A phenylalanine on a helix of the target, an archease domain-containing protein from the Terrabacteria group, marked a site that also took in nearby strands and loops. The binder was an 81-residue minibinder that met this surface with two helices. All structures and effects on binding described here were predicted by computation, and none was measured.

Target sequence: MIRMLDHTADVGFEVEAPSVEGLFAEALGGLLQVMFEAPPREGGAEERRVELSAPDLETLLVRWLNELTFLVQGEGFVPVSAEVRVGEGPSLRARLRGVPLDVERYGWQGEIKGATFHGLEVARRREGALHARVILDV

Starting binder sequence: HRLTPEEKRAALADVARRHREQAEIMRGQMAALEELGARLFATGEADPDALYKLNAKFSVVSRDFKKFAGALERERIRILQ

Folding the sequences together gives this model.
Amino acid sequence: MIRMLDHTADVGFEVEAPSVEGLFAEALGGLLQVMFEAPPREGGAEERRVELSAPDLETLLVRWLNELTFLVQGEGFVPVSAEVRVGEGPSLRARLRGVPLDVERYGWQGEIKGATFHGLEVARRREGALHARVILDV
Amino acid sequence: HRLTPEEKRAALADVARRHREQAEIMRGQMAALEELGARLFATGEADPDALYKLNAKFSVVSRDFKKFAGALERERIRILQ
């Protein structure tokens, strides 16, 4: 589940999922909703692989989002789907399928600078459910 | 395939702009981590584990900047070829 942050000075989103892997996949969706009016939902002849590690889950999430931001803005690769595995460390391995950036087709809303540690939350809300709140620097 | 001189100049300017943006991102992230550190000390929560994790976050920010800046430098070299 993804909720966009509204009516604040901050740009960002909240996500909920039953697993860590689901949380990271939902966070990709949240990022794309900030970047695009009509994010791509299908396709993906291009593939990228991402491998990351971090001292904790919140830092891993920031790294994940900033990697995705660079793929879109720095390389013109827009992820459509992600197969995410999160393991010890914590560590992340992901296979991304995506499409070339098309600012008119997907309704590009402008560049973002990336995810920040400001206001960042990653927590377990109830038995089995995970929640994250992410602030983006625009 | 071959860029005109004007197209090269524009592409190089864009790479330089994106490099400055990565540097600005790093500075903002460092500032946020400095604030986190200050709060840990002010609240008495600066135990060794919290400080270890804070230091690791600084290292991640630096490493990611170096990675993204490196990718942009490789693109710059490719444009100049």
């Amino acid at each position: 589940m993804i909720r966009m942050l509204d009516h604040t000075a901050d740009v960002g989103f909240e996500v909920e999922a039953p697993s860590v892997e689901g949380l990271f996949a939902e966070a990709l969706g949240g990022l794309l909703q900030v970047m695009f009016e009509a994010p791509p939902r299908e396709g993906g002849a291009e593939e990228r692989r991402v491998e990351l590690s971090a001292p904790d889950l919140e830092t891993l999430l920031v790294r994940w989002l900033n990697e995705l931001t660079f793929l879109v803005q720095g390389e013109g690769f827009v992820p459509v789907s992600a197969e995410v595995r999160v393991g010890e460390g914590p560590s992340l391995r992901a296979r991304l399928r995506g499409v070339p950036l098309d600012v008119e087709r997907y309704g590009w809303q402008g560049e973002i600078k990336g995810a920040t540690f400001h206001g960042l939350e990653v927590a377990r809300r109830r038995e089995g459910a995970l929640h994250a709140r992410v602030i983006l620097d625009v | 395939h071959r860029l005109t001189p004007e197209e090269k100049r524009a592409a190089l300017a864009d790479v330089a702009r994106r490099h400055r943006e990565q540097a600005e991102i790093m500075r903002g992230q460092m500032a946020a981590l400095e604030e986190l550190g200050a709060r840990l000390f002010a609240t008495g929560e600066a135990d060794p584990d919290a400080l270890y994790k804070l230091n690791a976050k600084f290292s991640v920010v630096s490493r990611d900047f170096k990675k993204f800046a490196g990718a942009l430098e490789r693109e710059r070299i490719r444009i100049l070829q």

Each round made one edit to the reference, meaning the best design so far, and compared the variant with it.

Round 1 put methionine in place of Phe68, on the binder's second helix, and the variant ranked lower. The phenylalanine had rested against Asn66, Glu67 and Phe70 of the target helix, whereas methionine reached only Phe70. A hydrogen bond from binder Lys57 to target Thr59 also disappeared, and either loss could have contributed.

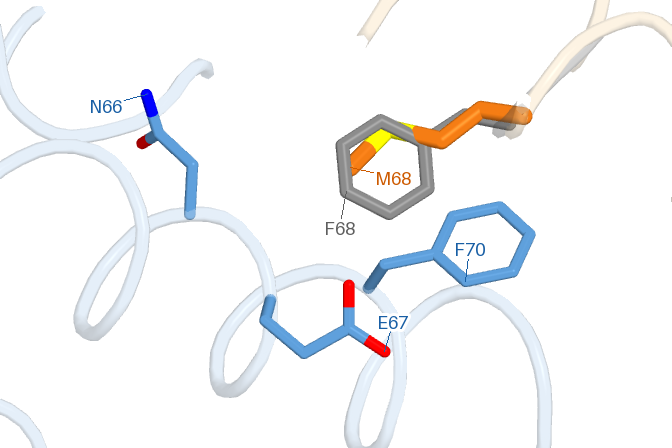
Methionine in place of Phe68, with the old side chain in gray, the new one in orange and target Asn66, Glu67 and Phe70 in blue. Here and below, any dashes link polar atoms that lie close in one sampled model; the text counts only contacts that most of the models share.

In round 2, glutamine in place of Asp64 was predicted to weaken binding. The aspartate, also on the second helix, had formed a salt bridge with target Arg63, which a neutral amide could not reproduce. The variant had no reliable modelled position on the target, so this explanation rested on the old contact alone.

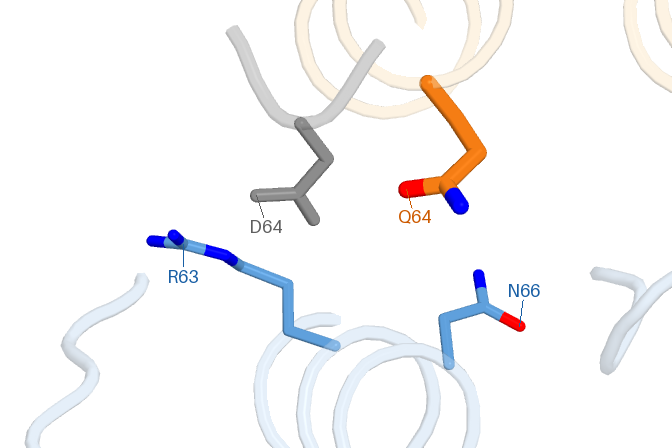
Glutamine in place of Asp64, with target Arg63 and Asn66.

Valine in place of Phe68, in round 3, was far inferior by the score and gave no dependable model of the complex. Valine is short, branches close to the backbone and is poorly suited to helices, so it probably could not cover the surface that the ring had spanned.

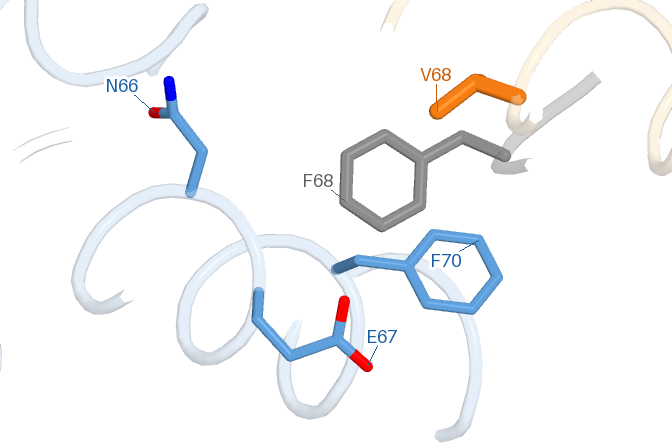
Valine in place of Phe68, with target Asn66, Glu67 and Phe70.

Round 4 tried leucine in place of Phe68, which ranked far lower. The binder could not be placed with confidence. Leucine is both hydrophobic and comfortable in a helix, so those properties alone apparently did not make up for the reach or shape of the ring.

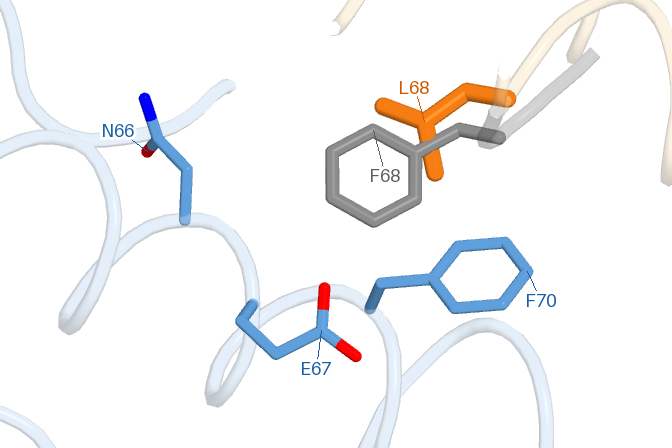
Leucine in place of Phe68, beside target Asn66, Glu67 and Phe70.

Valine in place of Lys67, the edit of round 5, was expected to reduce affinity sharply. This second-helix lysine had paired with target Glu67 while lying near the like charge of target Arg63. The variant's docking was uncertain, but losing the salt bridge, perhaps along with some helix stability, seemed to outweigh any relief from repulsion.

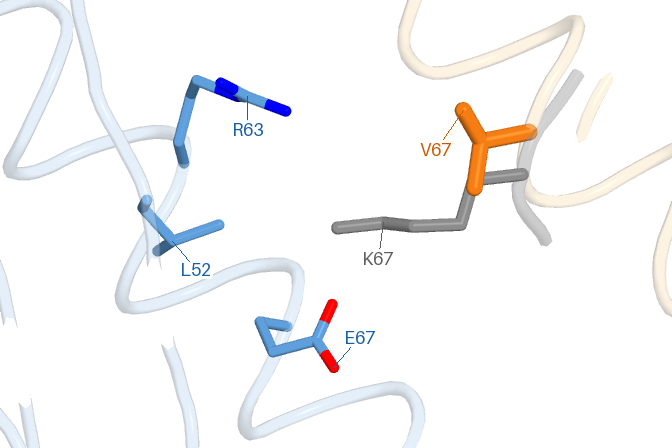
Valine in place of Lys67, with target Leu52, Arg63 and Glu67.

In round 6, histidine in place of Asp64 was predicted to strengthen binding greatly, and the variant became the reference. The salt bridge to target Arg63 gave way to packing against target Asn66 and Gly114 and a hydrogen bond to the backbone of target Lys113. A compact ring with polar nitrogens can pack and hydrogen-bond at once, which plausibly suited this junction of helix and strand.

The binder also shifted on the target. Along its first helix, Arg18 took over from Arg17 as the salt-bridge partner of target Glu111, and Glu21 took over from Glu24 at target Lys113. Binder Gln22 gained a hydrogen bond to the Lys113 backbone, while binder Leu33 left target Phe117. The benefit may therefore have come from the whole rearrangement.

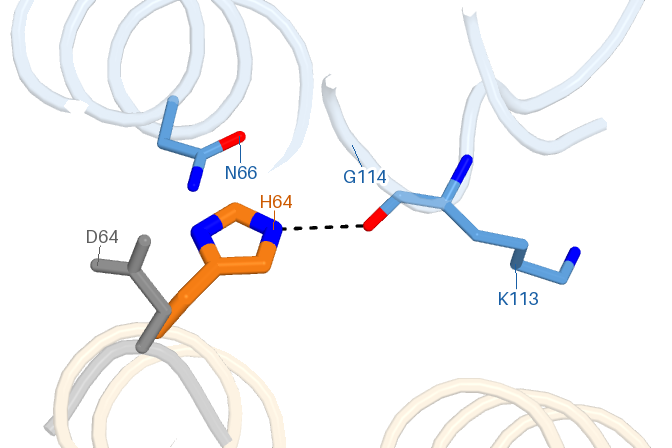
Histidine in place of Asp64, with the two binders overlaid beside target Asn66, Lys113 and Gly114.

Round 7 placed threonine in place of Lys57, and the design ranked far below the new reference. From the second helix, the lysine had made a salt bridge with target Asp56, a hydrogen bond to Thr59 and a nonpolar contact with Phe117. No trustworthy complex emerged with threonine, which was probably too short to span these partners and carried no charge.

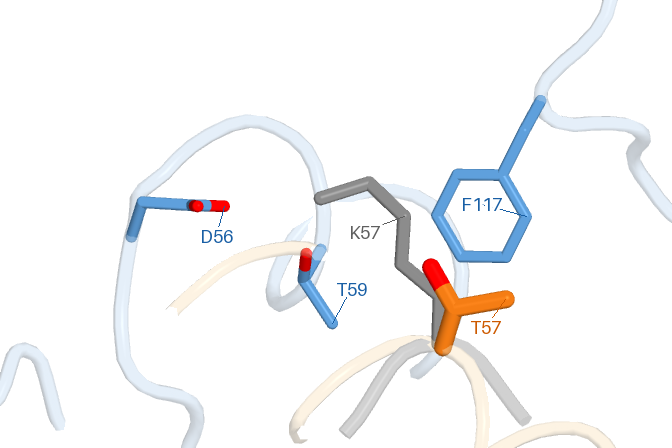
Threonine in place of Lys57, overlaid on the reference pose with target Asp56, Thr59 and Phe117.

With glutamine in place of Lys57, round 8 was far inferior by the score. Glutamine offered more length than threonine and could still form hydrogen bonds, yet the binding mode was unresolved. This suggested a need for the positive charge or the full reach of lysine.

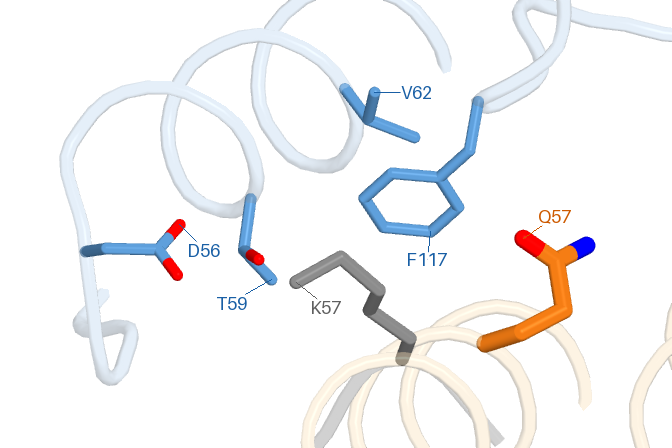
Glutamine in place of Lys57, with target Asp56, Thr59, Val62 and Phe117.

Tyrosine in place of His64 was predicted in round 9 to weaken binding severely. The variant found no convincing placement. Its larger ring may not have fitted beside target Asn66 and Gly114, and it lacked the ring nitrogens available for bonding to the Lys113 backbone.

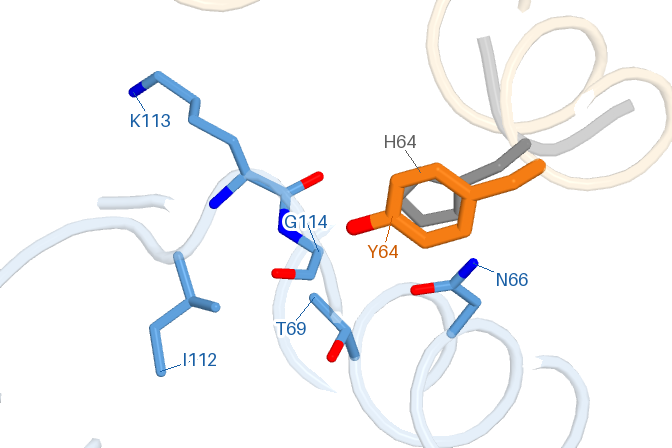
Tyrosine in place of His64, overlaid on the reference pose with target Asn66, Thr69, Ile112, Lys113 and Gly114.

Round 10, with serine in place of His64, ranked far lower and left the docking in doubt. Serine is polar but was presumably too small to fill the space or reach the target backbone. Together with the tyrosine result, this implied that neither a ring nor a hydrogen-bonding group was enough without the appropriate size and geometry.

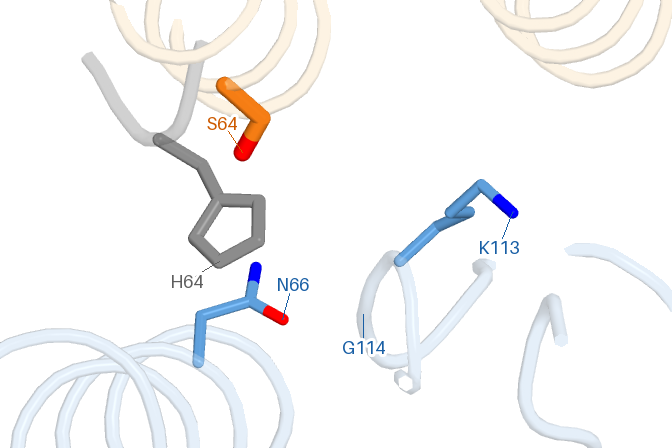
Serine in place of His64, with target Asn66, Lys113 and Gly114.

In round 11, tyrosine in place of Gln22 was expected to reduce affinity substantially. The first-helix glutamine had lain against target Lys113 and hydrogen-bonded to its backbone. A bulky, rigid ring probably could not stand in for that flexible amide, although the model was too uncertain to show new contacts.

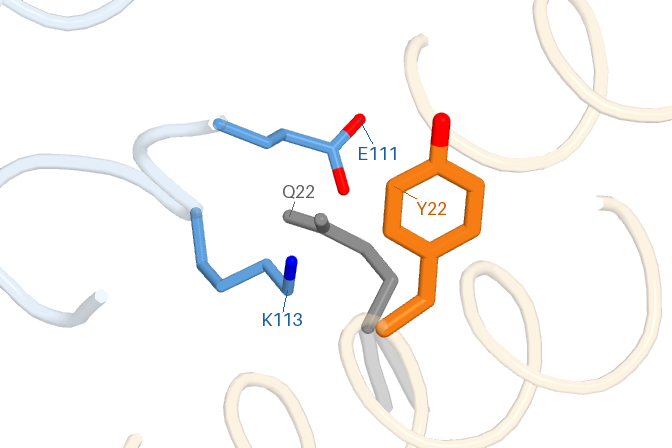
Tyrosine in place of Gln22, overlaid on the reference pose with target Glu111 and Lys113.

Valine in place of Lys57 ranked far lower in round 12, with no reliable arrangement of the two chains. Valine offered nonpolar surface for target Phe117 but nothing for Asp56 or Thr59. Like threonine and glutamine, it was both shorter than lysine and neutral, so the roles of length and charge could not be separated.

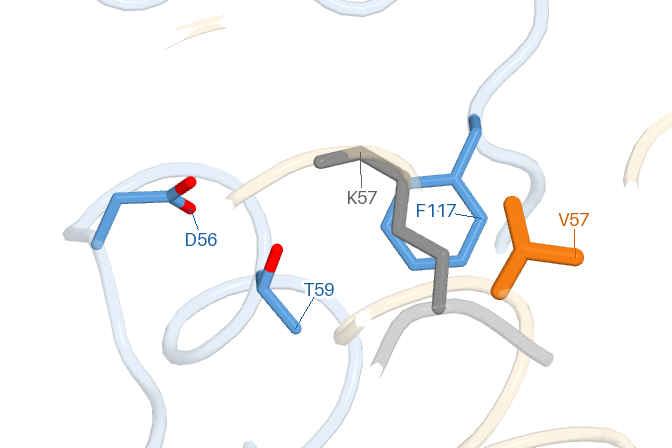
Valine in place of Lys57, overlaid on the reference pose with target Asp56, Thr59 and Phe117.

Round 13 introduced valine in place of Ala71 and was far inferior by the score. This second-helix alanine had only grazed target Phe70, and the variant could not be docked with confidence, so the contacts did not explain the size of the drop. Crowding or a less stable helix was possible.

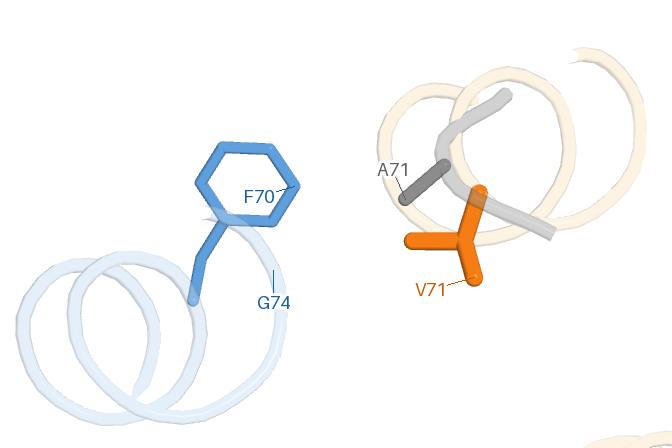
Valine in place of Ala71, overlaid on the reference pose with target Phe70 and Gly74.

Glycine in place of Ala71, in round 14, was predicted to weaken binding markedly, and the complex was again poorly defined. Crowding could not account for a loss with a smaller residue. Glycine and valine both favor helices less than alanine does, which offered one possible explanation for the two results.

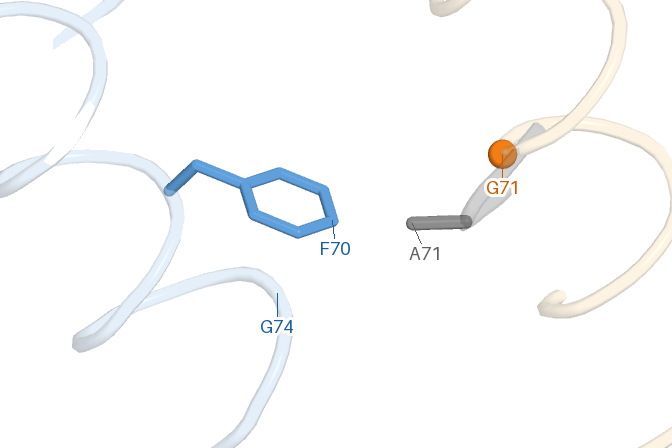
Glycine in place of Ala71, overlaid on the reference pose with target Phe70 and Gly74.

In round 15, serine in place of Ile25 was expected to enhance affinity, and it joined His64 in the reference. The first-helix isoleucine had pressed against two charged strand residues of the target, Lys113 and Asp137. Serine kept the Lys113 contact and hydrogen-bonded to Asp137, although binder Gln29 lost its own bond to that aspartate. A small hydroxyl group probably suited this polar patch better than a hydrocarbon did.

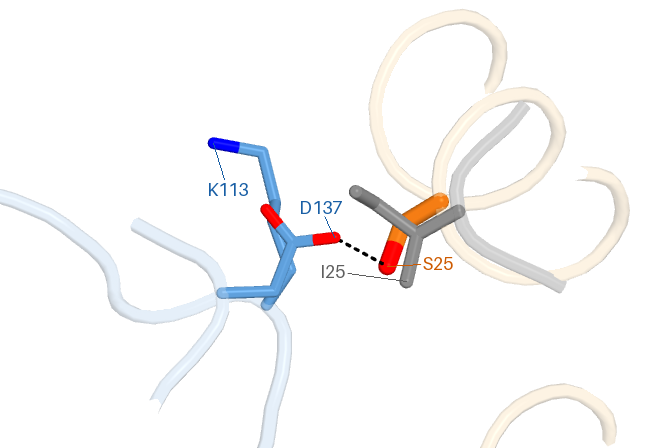
Serine in place of Ile25, with target Lys113 and Asp137.

Arginine in place of Lys67 ranked about level with the reference in round 16 and was not carried forward. Both side chains formed a salt bridge with target Glu67 and leaned on Phe70. Set beside the valine result, this suggested that either long, positively charged residue could serve.

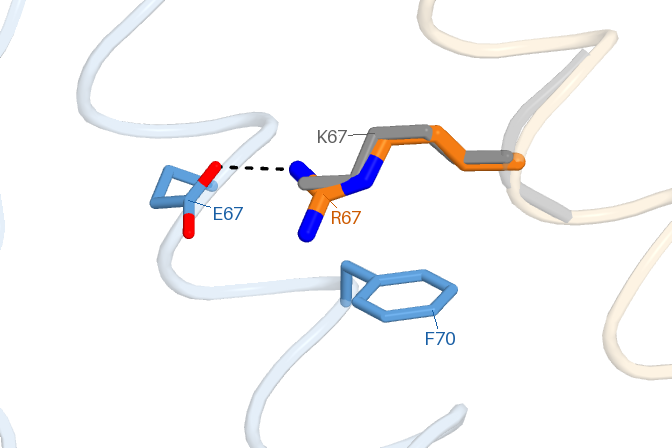
Arginine in place of Lys67, with target Glu67 and Phe70.

Round 17 put glutamate in place of Arg18, which was expected to reduce affinity greatly. The arginine had lain against target Glu111 and formed a salt bridge with it. Reversing the charge presumably turned attraction into repulsion, and no credible binding mode was obtained.

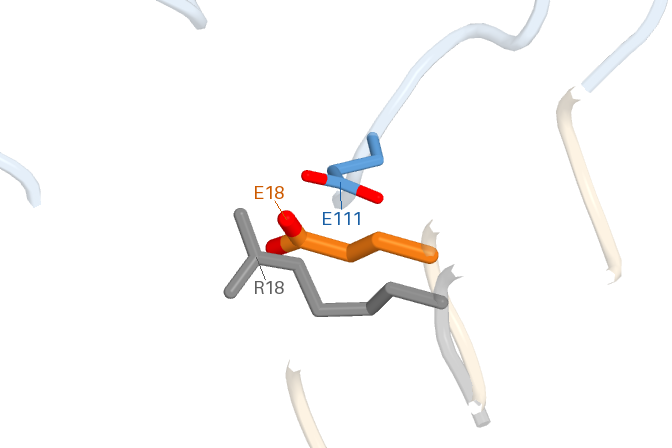
Glutamate in place of Arg18, overlaid on the reference pose with target Glu111.

In round 18, methionine in place of Phe68 was superior by the score and was kept. In the reference, the phenylalanine had by then come to lie against the charged target Glu111, away from its original partners. Methionine instead contacted Phe70 and Gln73 on the target helix, plausibly a better setting for a flexible, sulfur-containing side chain. The same edit had ranked lower in round 1, so its value depended on the rest of the design, most likely on the shift that accompanied His64.

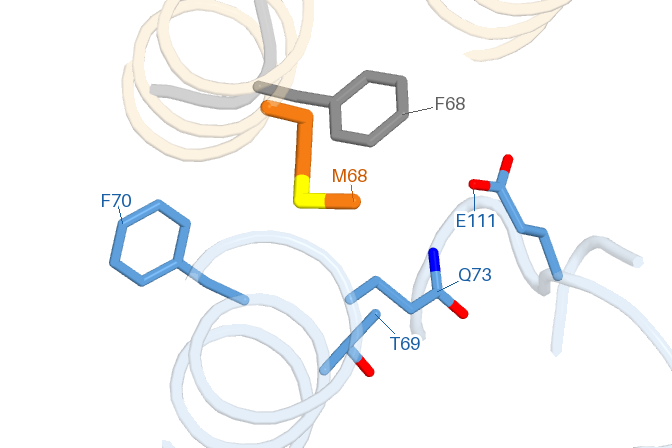
Methionine in place of Phe68, with target Thr69, Phe70, Gln73 and Glu111.

The best design overall came from round 18 and carried Ser25, His64 and Met68. It ranked far higher than the starting design, and its interface was predicted with confidence.

Final binder sequence: HRLTPEEKRAALADVARRHREQAESMRGQMAALEELGARLFATGEADPDALYKLNAKFSVVSRHFKKMAGALERERIRILQ

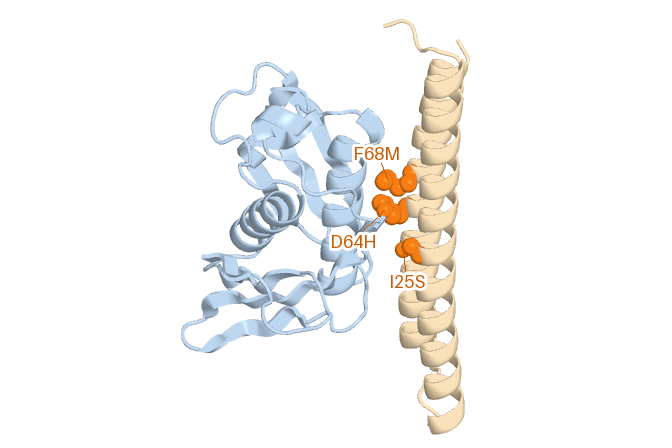
The whole final complex, with the target in pale blue, the binder in pale orange and the side chains that differ from the start as orange spheres.

Taken together, the predictions favored a first helix that met the target's charged loop and strand residues with complementary polar groups. Binder Arg18 paired with target Glu111, and binder Glu21 with target Lys113. The amide of binder Gln22 bonded to the Lys113 backbone, and the small hydroxyl of binder Ser25 to target Asp137.

On the second helix, they favored histidine at position 64, which in the final model bonded to the same backbone and lay against target Asn66 and Thr69. Position 67 called for a long, positive side chain facing target Glu67 and Phe70, and position 71 for alanine, next to target Gly74. Lysine was preferred at position 57, although only its contact with target Phe117 remained in the final model. At position 68, methionine against target Phe70 and Gln73 was favored once His64 and Ser25 were present, whereas phenylalanine did better in the starting design.

The predictions disfavored a negative charge at position 18, a bulky ring at 22, shorter neutral residues at 57 or 67, tyrosine, serine or glutamine at 64, and valine or glycine at 71. Valine and leucine at 68 were also disfavored, though they were tried only in the starting design.